Nanobody design against a Lachnospiraceae DUF1934 protein

The target is a DUF1934 domain-containing protein from Lachnospiraceae, possibly a single domain of it. The site combines a largely hydrophobic face, built from strands and an adjoining loop, with a loop rich in acidic residues.

Target sequence: MTKDVLVSIVGYQFDVNEEEATELITSGEYYKKKDKHYILYEEHLMEDEEVTKNIMKIGDGKIELVKRGAGNMTMLFEKDRIHTCAYQTPIGELMVGIHTNQLSIEEKEEEIKACIQYQLEVNGEHISHCEIRIKIQQRN

Starting nanobody: QVQLVESGGGLVQAGGSLRLSCAASGFTISRTFLAWYRQAPGKEREWVAAIVPEVNFLKYADSVKGRFTISRDNAKNTVYLQMNSLKPEDTAVYYCYVQLRRSYWGQGTQVTVSA

Co-folded model of the target and the binder:
Amino acid sequence: MTKDVLVSIVGYQFDVNEEEATELITSGEYYKKKDKHYILYEEHLMEDEEVTKNIMKIGDGKIELVKRGAGNMTMLFEKDRIHTCAYQTPIGELMVGIHTNQLSIEEKEEEIKACIQYQLEVNGEHISHCEIRIKIQQRN
Amino acid sequence: QVQLVESGGGLVQAGGSLRLSCAASGFTISRTFLAWYRQAPGKEREWVAAIVPEVNFLKYADSVKGRFTISRDNAKNTVYLQMNSLKPEDTAVYYCYVQLRRSYWGQGTQVTVSA
């Protein structure tokens, strides 16, 4: 895997609208330390002044997504586990619960693919069944 | 530059419906915190409905839950508030709100619900 990578993240929420998919395709930086993959990528919501910085960590049967910007959030995915995090919003703190049903990670020299199926809770209330598909590709 | 332009306010009888629109420019709404707030005469501005981007979660104030629906059209870069079963208590100026690095507000649109 090269330092420069293409990051593809597609998120689905079911039970609300199956066409409500979110998609991010962007350039990122790849690092490997202590048997973990680190992918750094940015989201530009407007010109360079409004940047969200993201860190994706893949290893030990877990995937962690850390977002820092207008809102800060950490999502931790681990099969058959519930992880919670506080999510600060302008309307107050939300307690986000993630119960991961399935987590698959396929690693190749030039590519990492992951698929995450999880249940989303907010403040203890079930919201939806979700799926995230991740693809990290070598670039050059 | 960020711009928010609200429309769709007006006078309506109790039990009626209105749809507010907020046309956004200078940023992409699909991954931003979006909300509607309202301010009645002599009261503090209060949150009404929000879209929380990372979890694609819609949240409503208890006073409007089941009657109001927040939505967005990413192709038009526009946020909506569908207001049904309106009550005189819903009379307020309604503001579109976006949280980027800083807060951005529209100029507001008046909603008046007559008995």
């Amino acid at each position: 895997m090269t330092k420069d990578v293409l990051v593809s993240i597609v998120g689905y929420q079911f039970d609300v609208n199956e066409e409500e998919a979110t998609e991010l395709i962007t350039s990122g930086e790849y690092y490997k330390k202590k048997d973990k993959h680190y992918i750094l990528y940015e989201e530009h919501l407007m010109e360079d002044e409004e940047v969200t910085k993201n860190i994706m960590k893949i290893g030990d049967g877990k995937i962690e997504l850390v977002k820092r910007g207008a809102g800060n959030m950490t999502m931790l995915f681990e099969k058959d586990r519930i992880h919670t995090c506080a999510y600060q919003t302008p309307i107050g703190e939300l307690m986000v619960g993630i119960h991961t049903n399935q987590l698959s990670i396929e690693e190749k020299e030039e590519e990492i693919k992951a698929c995450i199926q999880y249940q989303l809770e907010v403040n203890g209330e079930h919201i939806s069944h979700c799926e995230i598909r991740i693809k990290i590709q070598q670039r050059n | 530059q960020v711009q928010l332009v609200e429309s769709g306010g007006g006078l309506v009888q109790a039990g009626g419906s209105l749809r507010l629109s907020c046309a956004a420019s200078g940023f992409t709404i699909s991954r931003t915190f979006l909300a509607w707030y309202r301010q009645a005469p002599g009261k503090e501005r209060e949150w009404v409905a929000a879209i929380v981007p990372e979890v694609n979660f819609l949240k409503y104030a208890d006073s409007v839950k089941g009657r109001f629906t927040i939505s967005r059209d990413n192709a038009k870069n526009t946020v909506y508030l569908q207001m049904n079963s309106l009550k005189p208590e819903d009379t307020a100026v309604y503001y579109c709100y976006v949280q980027l690095r800083r807060s951005y507000w529209g100029q507001g649109t008046q909603v008046t619900v007559s008995a």

At the start, the binder's CDR2 lies across target M73, Y87, L94 and V122, while binder F33, W47 and Y97 surround the target's T89–I91 loop. CDR1 and CDR3 reach the acidic loop, target L45–E50.

Structures are computed rather than measured, and every outcome likewise reflects the predicted quality of the interface. Each variant is made from the baseline, the best design so far, and compared with it. Edits always refer to the binder.

Variant 1. N56→T/L100→N changes a CDR2 asparagine that hydrogen-bonds to target Q13 and a CDR3 leucine resting against target L45 and E50. The pair ranks higher and becomes the baseline. T56 holds target Q13 through both side chain and backbone, while N100 sits among target L45, M46 and A70 and hydrogen-bonds to E49. The added polar contacts may explain the gain, but neither edit is isolated.

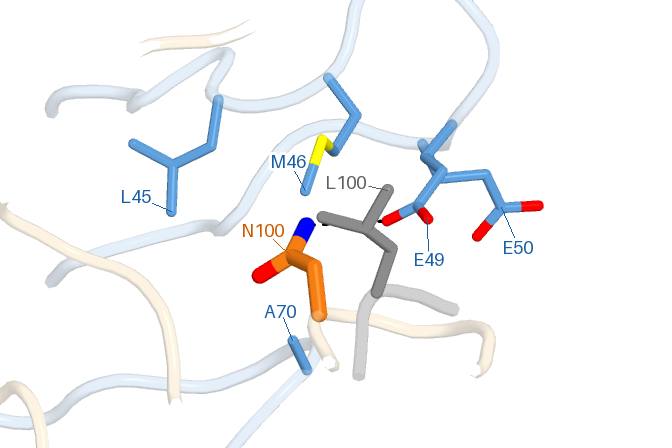
L100→N, with the old side chain gray, the new one orange and target L45, M46, E49, E50 and A70 blue. In every panel, a dashed line is a polar contact in that particular model; the text goes by what most predictions agree on, which may be fewer bonds.

Variant 2. K59→I/R102→K replaces a CDR2 lysine lying on target I91 and a CDR3 arginine that forms a salt bridge with target D48 and also contacts E49. This is predicted to weaken binding and is dropped. I59 reaches target L94 and V122, but K102 finds no lasting partner. Losing the arginine's hold on the acidic loop may outweigh the new hydrophobic contact.

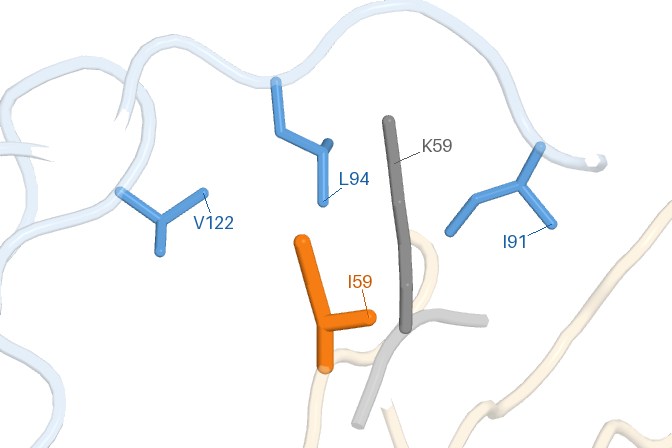
K59→I beside target I91, L94 and V122.

Variant 3. R31→G/T56→N/N100→L reverses the first variant and removes a CDR1 arginine that pairs with target E43 and leans on L45. The calculation disfavors it, so the baseline stands. G31 only grazes target L45, L100 lacks the hydrogen bond to target E49, and N56 still engages target Q13. The polar contacts lost at positions 31 and 100 are both plausible causes.

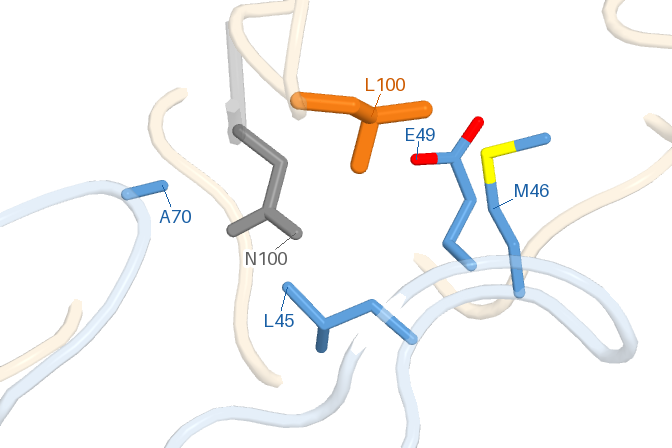
N100→L with target L45, M46, E49 and A70.

Variant 4. R31→G alone removes the same arginine, which sits near the like charge of target K67 as well as its partner E43. The variant ranks far lower and is discarded. Glycine gives up the salt bridge and most of the contact with target L45, which apparently matter more than any repulsion from K67. The drop exceeds that of variant 3, suggesting that these edits do not simply add up.

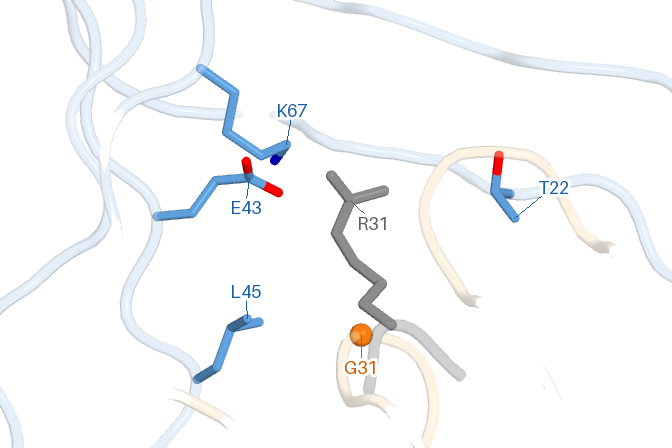
R31→G near target T22, E43, L45 and K67.

Variant 5. E54→A/F57→Y alters two CDR2 residues: the glutamate lies against target K67, M73 and Y87, and the phenylalanine covers target L94, V122 and I127. The combination is expected to hurt and is not kept. Y57 covers the same patch, whereas A54 reaches only target Y87. Reduced packing at position 54 is a possible cause.

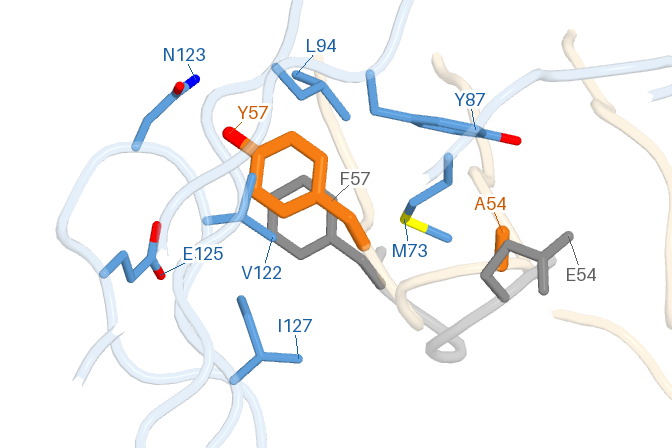
E54→A/F57→Y among target M73, Y87, L94, V122 and I127.

Variant 6. Y104→S replaces a CDR3 tyrosine that touches target M46 and E49 and hydrogen-bonds to the latter. Predicted binding weakens, and the tyrosine stays. Serine makes no stable contact with the target. It retains a hydroxyl, but probably cannot reach the loop without the ring.

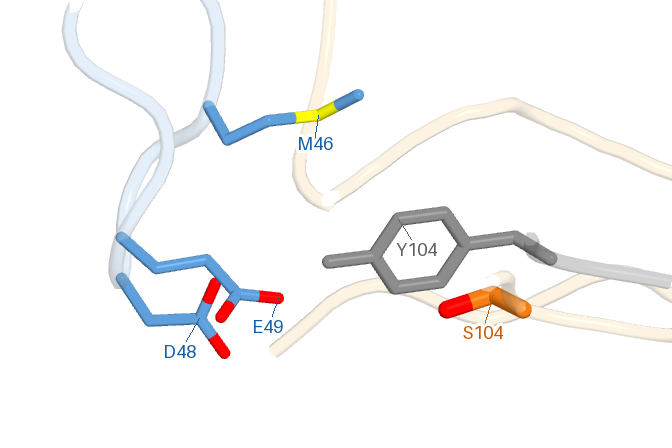
Y104→S next to target M46, D48 and E49.

Variant 7. F27→W/N100→D/Y104→F edits a CDR1 residue and two CDR3 residues that all touch target M46, the latter two also hydrogen-bonding to target E49. The result ranks lower and is set aside. All still touch target M46, and D100 bonds to target T52, but both bonds to E49 disappear. That loss, or an added negative charge beside an acidic loop, could be responsible.

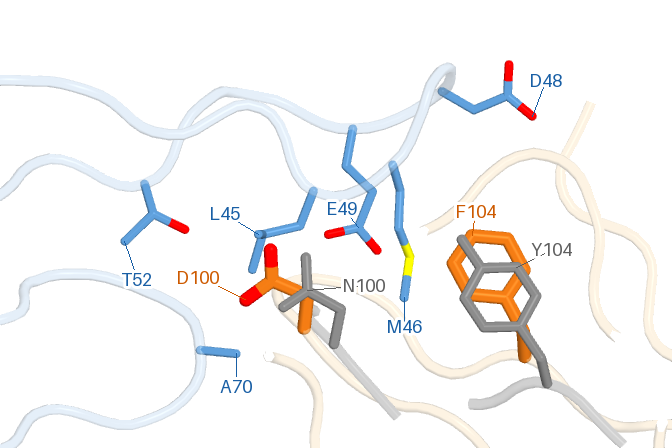
N100→D/Y104→F with target M46, D48, E49 and T52.

Variant 8. F33→Y/A50→G/R102→Y changes the CDR1 ring on target T89, P90 and I91, a CDR2 alanine at the edge of target I91, and the arginine paired with target D48. The calculation strongly disfavors it, and the baseline is retained. The binder cannot be placed reliably, so there are no contacts to explain the drop.

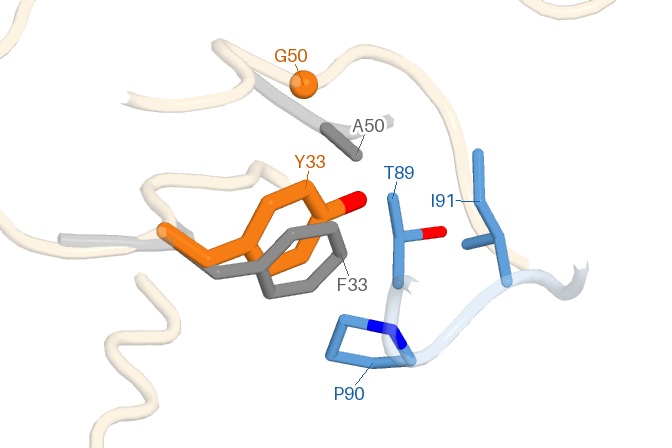
F33→Y/A50→G at target T89, P90 and I91.

Variant 9. F27→T/F57→L/V98→M replaces the ring on target M46, the ring on target L94, V122 and I127, and a CDR3 valine that only brushes M46. These edits are predicted to weaken binding and go no further. T27 makes only glancing contact, L57 loses target L94, and M98 has no consistent partner. The smaller side chains at 27 and 57 may cover the hydrophobic surface less well.

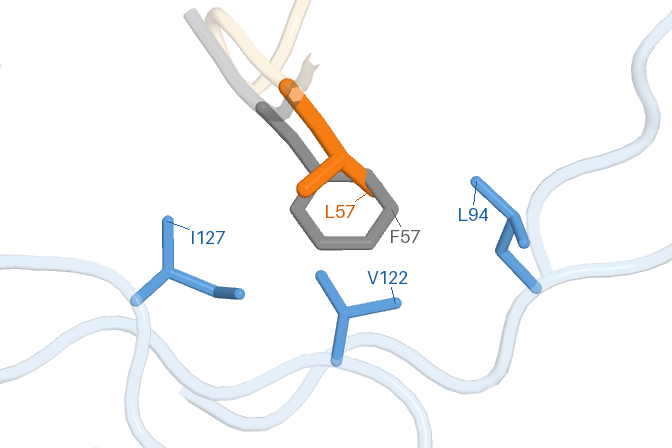
F57→L over target L94, V122 and I127.

Variant 10. P53→M/E54→F/N100→E changes a CDR2 proline just within reach of target Y87, the glutamate against target K67, M73 and Y87, and the asparagine bonded to target E49. The ranking is about unchanged, so the baseline stays. M53 makes no lasting contact, F54 lies on target M73, M75 and Y87, and E100 keeps the asparagine's neighbors without its hydrogen bond. Unless opposing effects cancel, neither that bond nor the charge at 54 seems essential, and an acid at 100 can be tolerated.

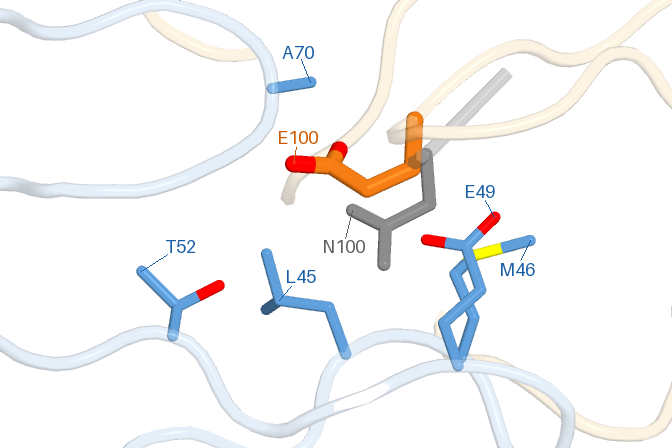
N100→E among target L45, M46, E49, T52 and A70.

Variant 11. R102→N changes only the arginine that engages both the side chain and the backbone of target D48. The edit is expected to hurt and is dropped. N102 merely skims target E50, and binder N100 and R101 lose hydrogen bonds to target E49. Since lysine also lost contact here, arginine's reach and multiple hydrogen-bond donors probably matter beyond its charge.

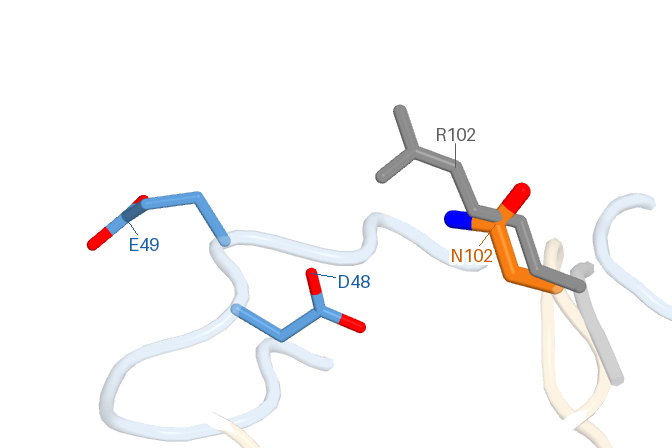
R102→N beside target D48 and E49.

Variant 12. F33→H/T56→R/N100→I replaces the ring on the target's T89–I91 loop and the residues bonded to target Q13 and E49. It ranks far lower and is not carried forward. R56 gains a salt bridge with target E20, but H33 loses target I91 while bonding to Y87, and I100 loses target E49 and A70. A more polar ring on a hydrophobic loop may be costly, though its share cannot be separated.

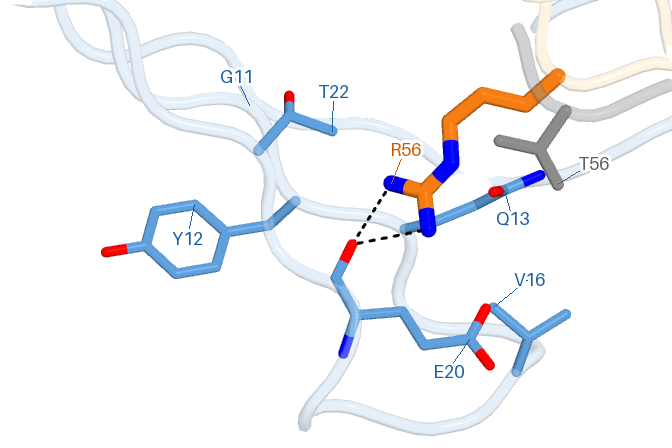
T56→R near target Q13, V16, E20 and T22.

Variant 13. F57→Y alone adds a hydroxyl to the ring covering target L94, V122 and I127. It is predicted to strengthen binding and joins the baseline. Y57 touches the same residues, so the contacts do not explain the gain. The result does point to E54→A as the likely liability in variant 5.

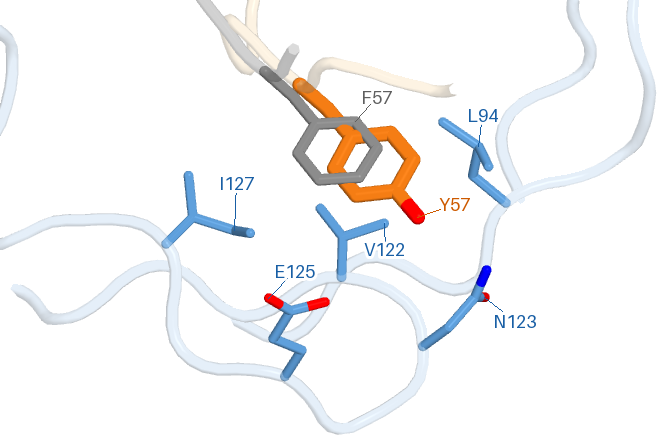
F57→Y with target L94, V122, N123, E125 and I127.

Variant 14. R101→K swaps a CDR3 arginine that forms a salt bridge with target E50 and also contacts target E49, V51, G69 and A70. Predicted binding is essentially level, and the baseline is unchanged. K101 keeps target E49 and V51, while the binder's N-terminus gains contacts with target M46, E47 and D48. The salt bridge appears dispensable, or is offset by these gains.

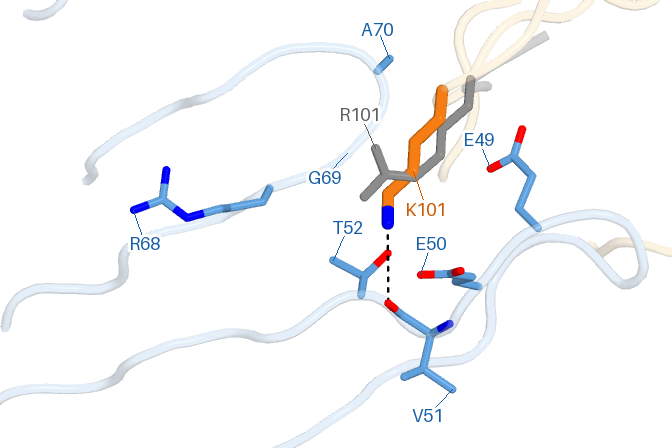
R101→K beside target E49, E50, V51, G69 and A70.

Variant 15. P53→G/V55→L/R101→K combines the same lysine swap with CDR2 edits to the proline near target Y87 and a valine on target V96 and L120. The calculation favors the set, which becomes the baseline. L55 extends to target M73 and Y87 and makes a backbone hydrogen bond to Q13. G53 has no stable contact, and K101 holds only target E49. As R101→K alone was neutral, the gain plausibly involves fuller packing by leucine, a more flexible loop, or both.

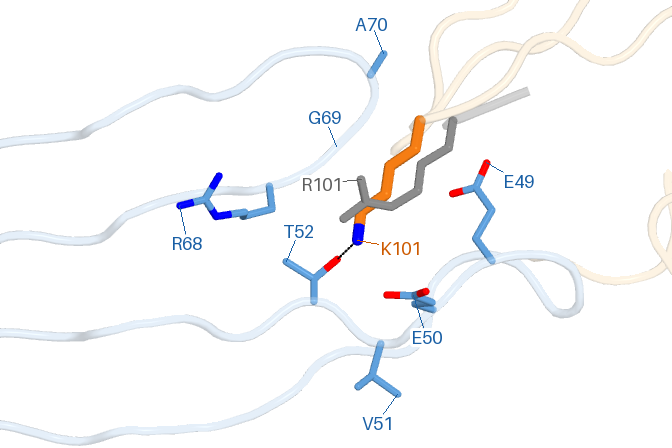
R101→K with target E49, E50, V51, T52 and A70.

Variant 16. T32→I/L55→P changes a CDR1 threonine in slight contact with target M46 and the leucine among target M73, Y87, V96 and L120. It ranks about the same and is not adopted. I32 settles against target L45 and M46, while P55 retains only target L120. Packing gained in one place may balance packing lost in the other.

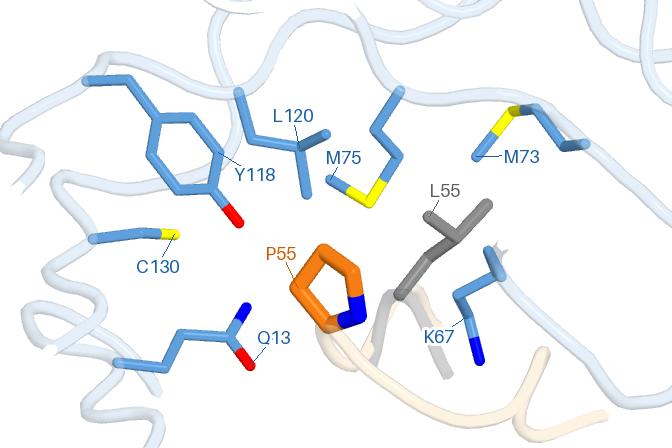
L55→P near target Q13, M73, M75 and L120.

The best design is variant 15, which carries P53→G/V55→L/N56→T/F57→Y/L100→N/R101→K. It ranks far higher than the start, and its interface is predicted with moderate confidence.

Final sequence: QVQLVESGGGLVQAGGSLRLSCAASGFTISRTFLAWYRQAPGKEREWVAAIVGELTYLKYADSVKGRFTISRDNAKNTVYLQMNSLKPEDTAVYYCYVQNKRSYWGQGTQVTVSA

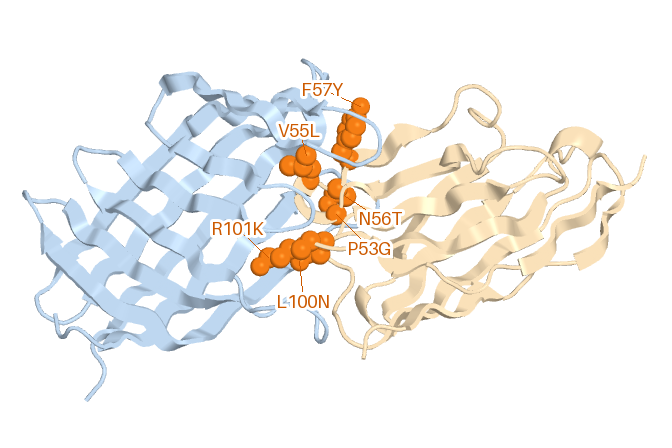
The final complex, with the target pale blue, the binder pale orange and side chains that differ from the start as orange spheres.

In and beside the target's acidic loop, the predictions favor long side chains that donate hydrogen bonds: binder R31 for target E43, binder R102 for target D48, and binder Y104 for target M46 and E49. Single edits support each, most strongly R31. Binder position 101 accepts lysine or arginine. At binder position 100, asparagine is favored as part of a pair, and glutamate is tolerated in combination.

On the hydrophobic face, the predictions prefer tyrosine to phenylalanine at binder position 57, over target L94, V122 and I127. Evidence for the other binder positions comes from combined edits. It supports F33 on target T89–I91, T56 beside target Q13, a side chain larger than alanine at 54, and G53 together with L55, although leucine there is not shown to be essential.

The changes to avoid, by these predictions, are shortening binder R31, R102 or Y104 and, less certainly, making F33 more polar or shrinking the rings at 27 and 57. A new hydrophobic contact or salt bridge elsewhere does not rescue the variants that pair it with such a loss.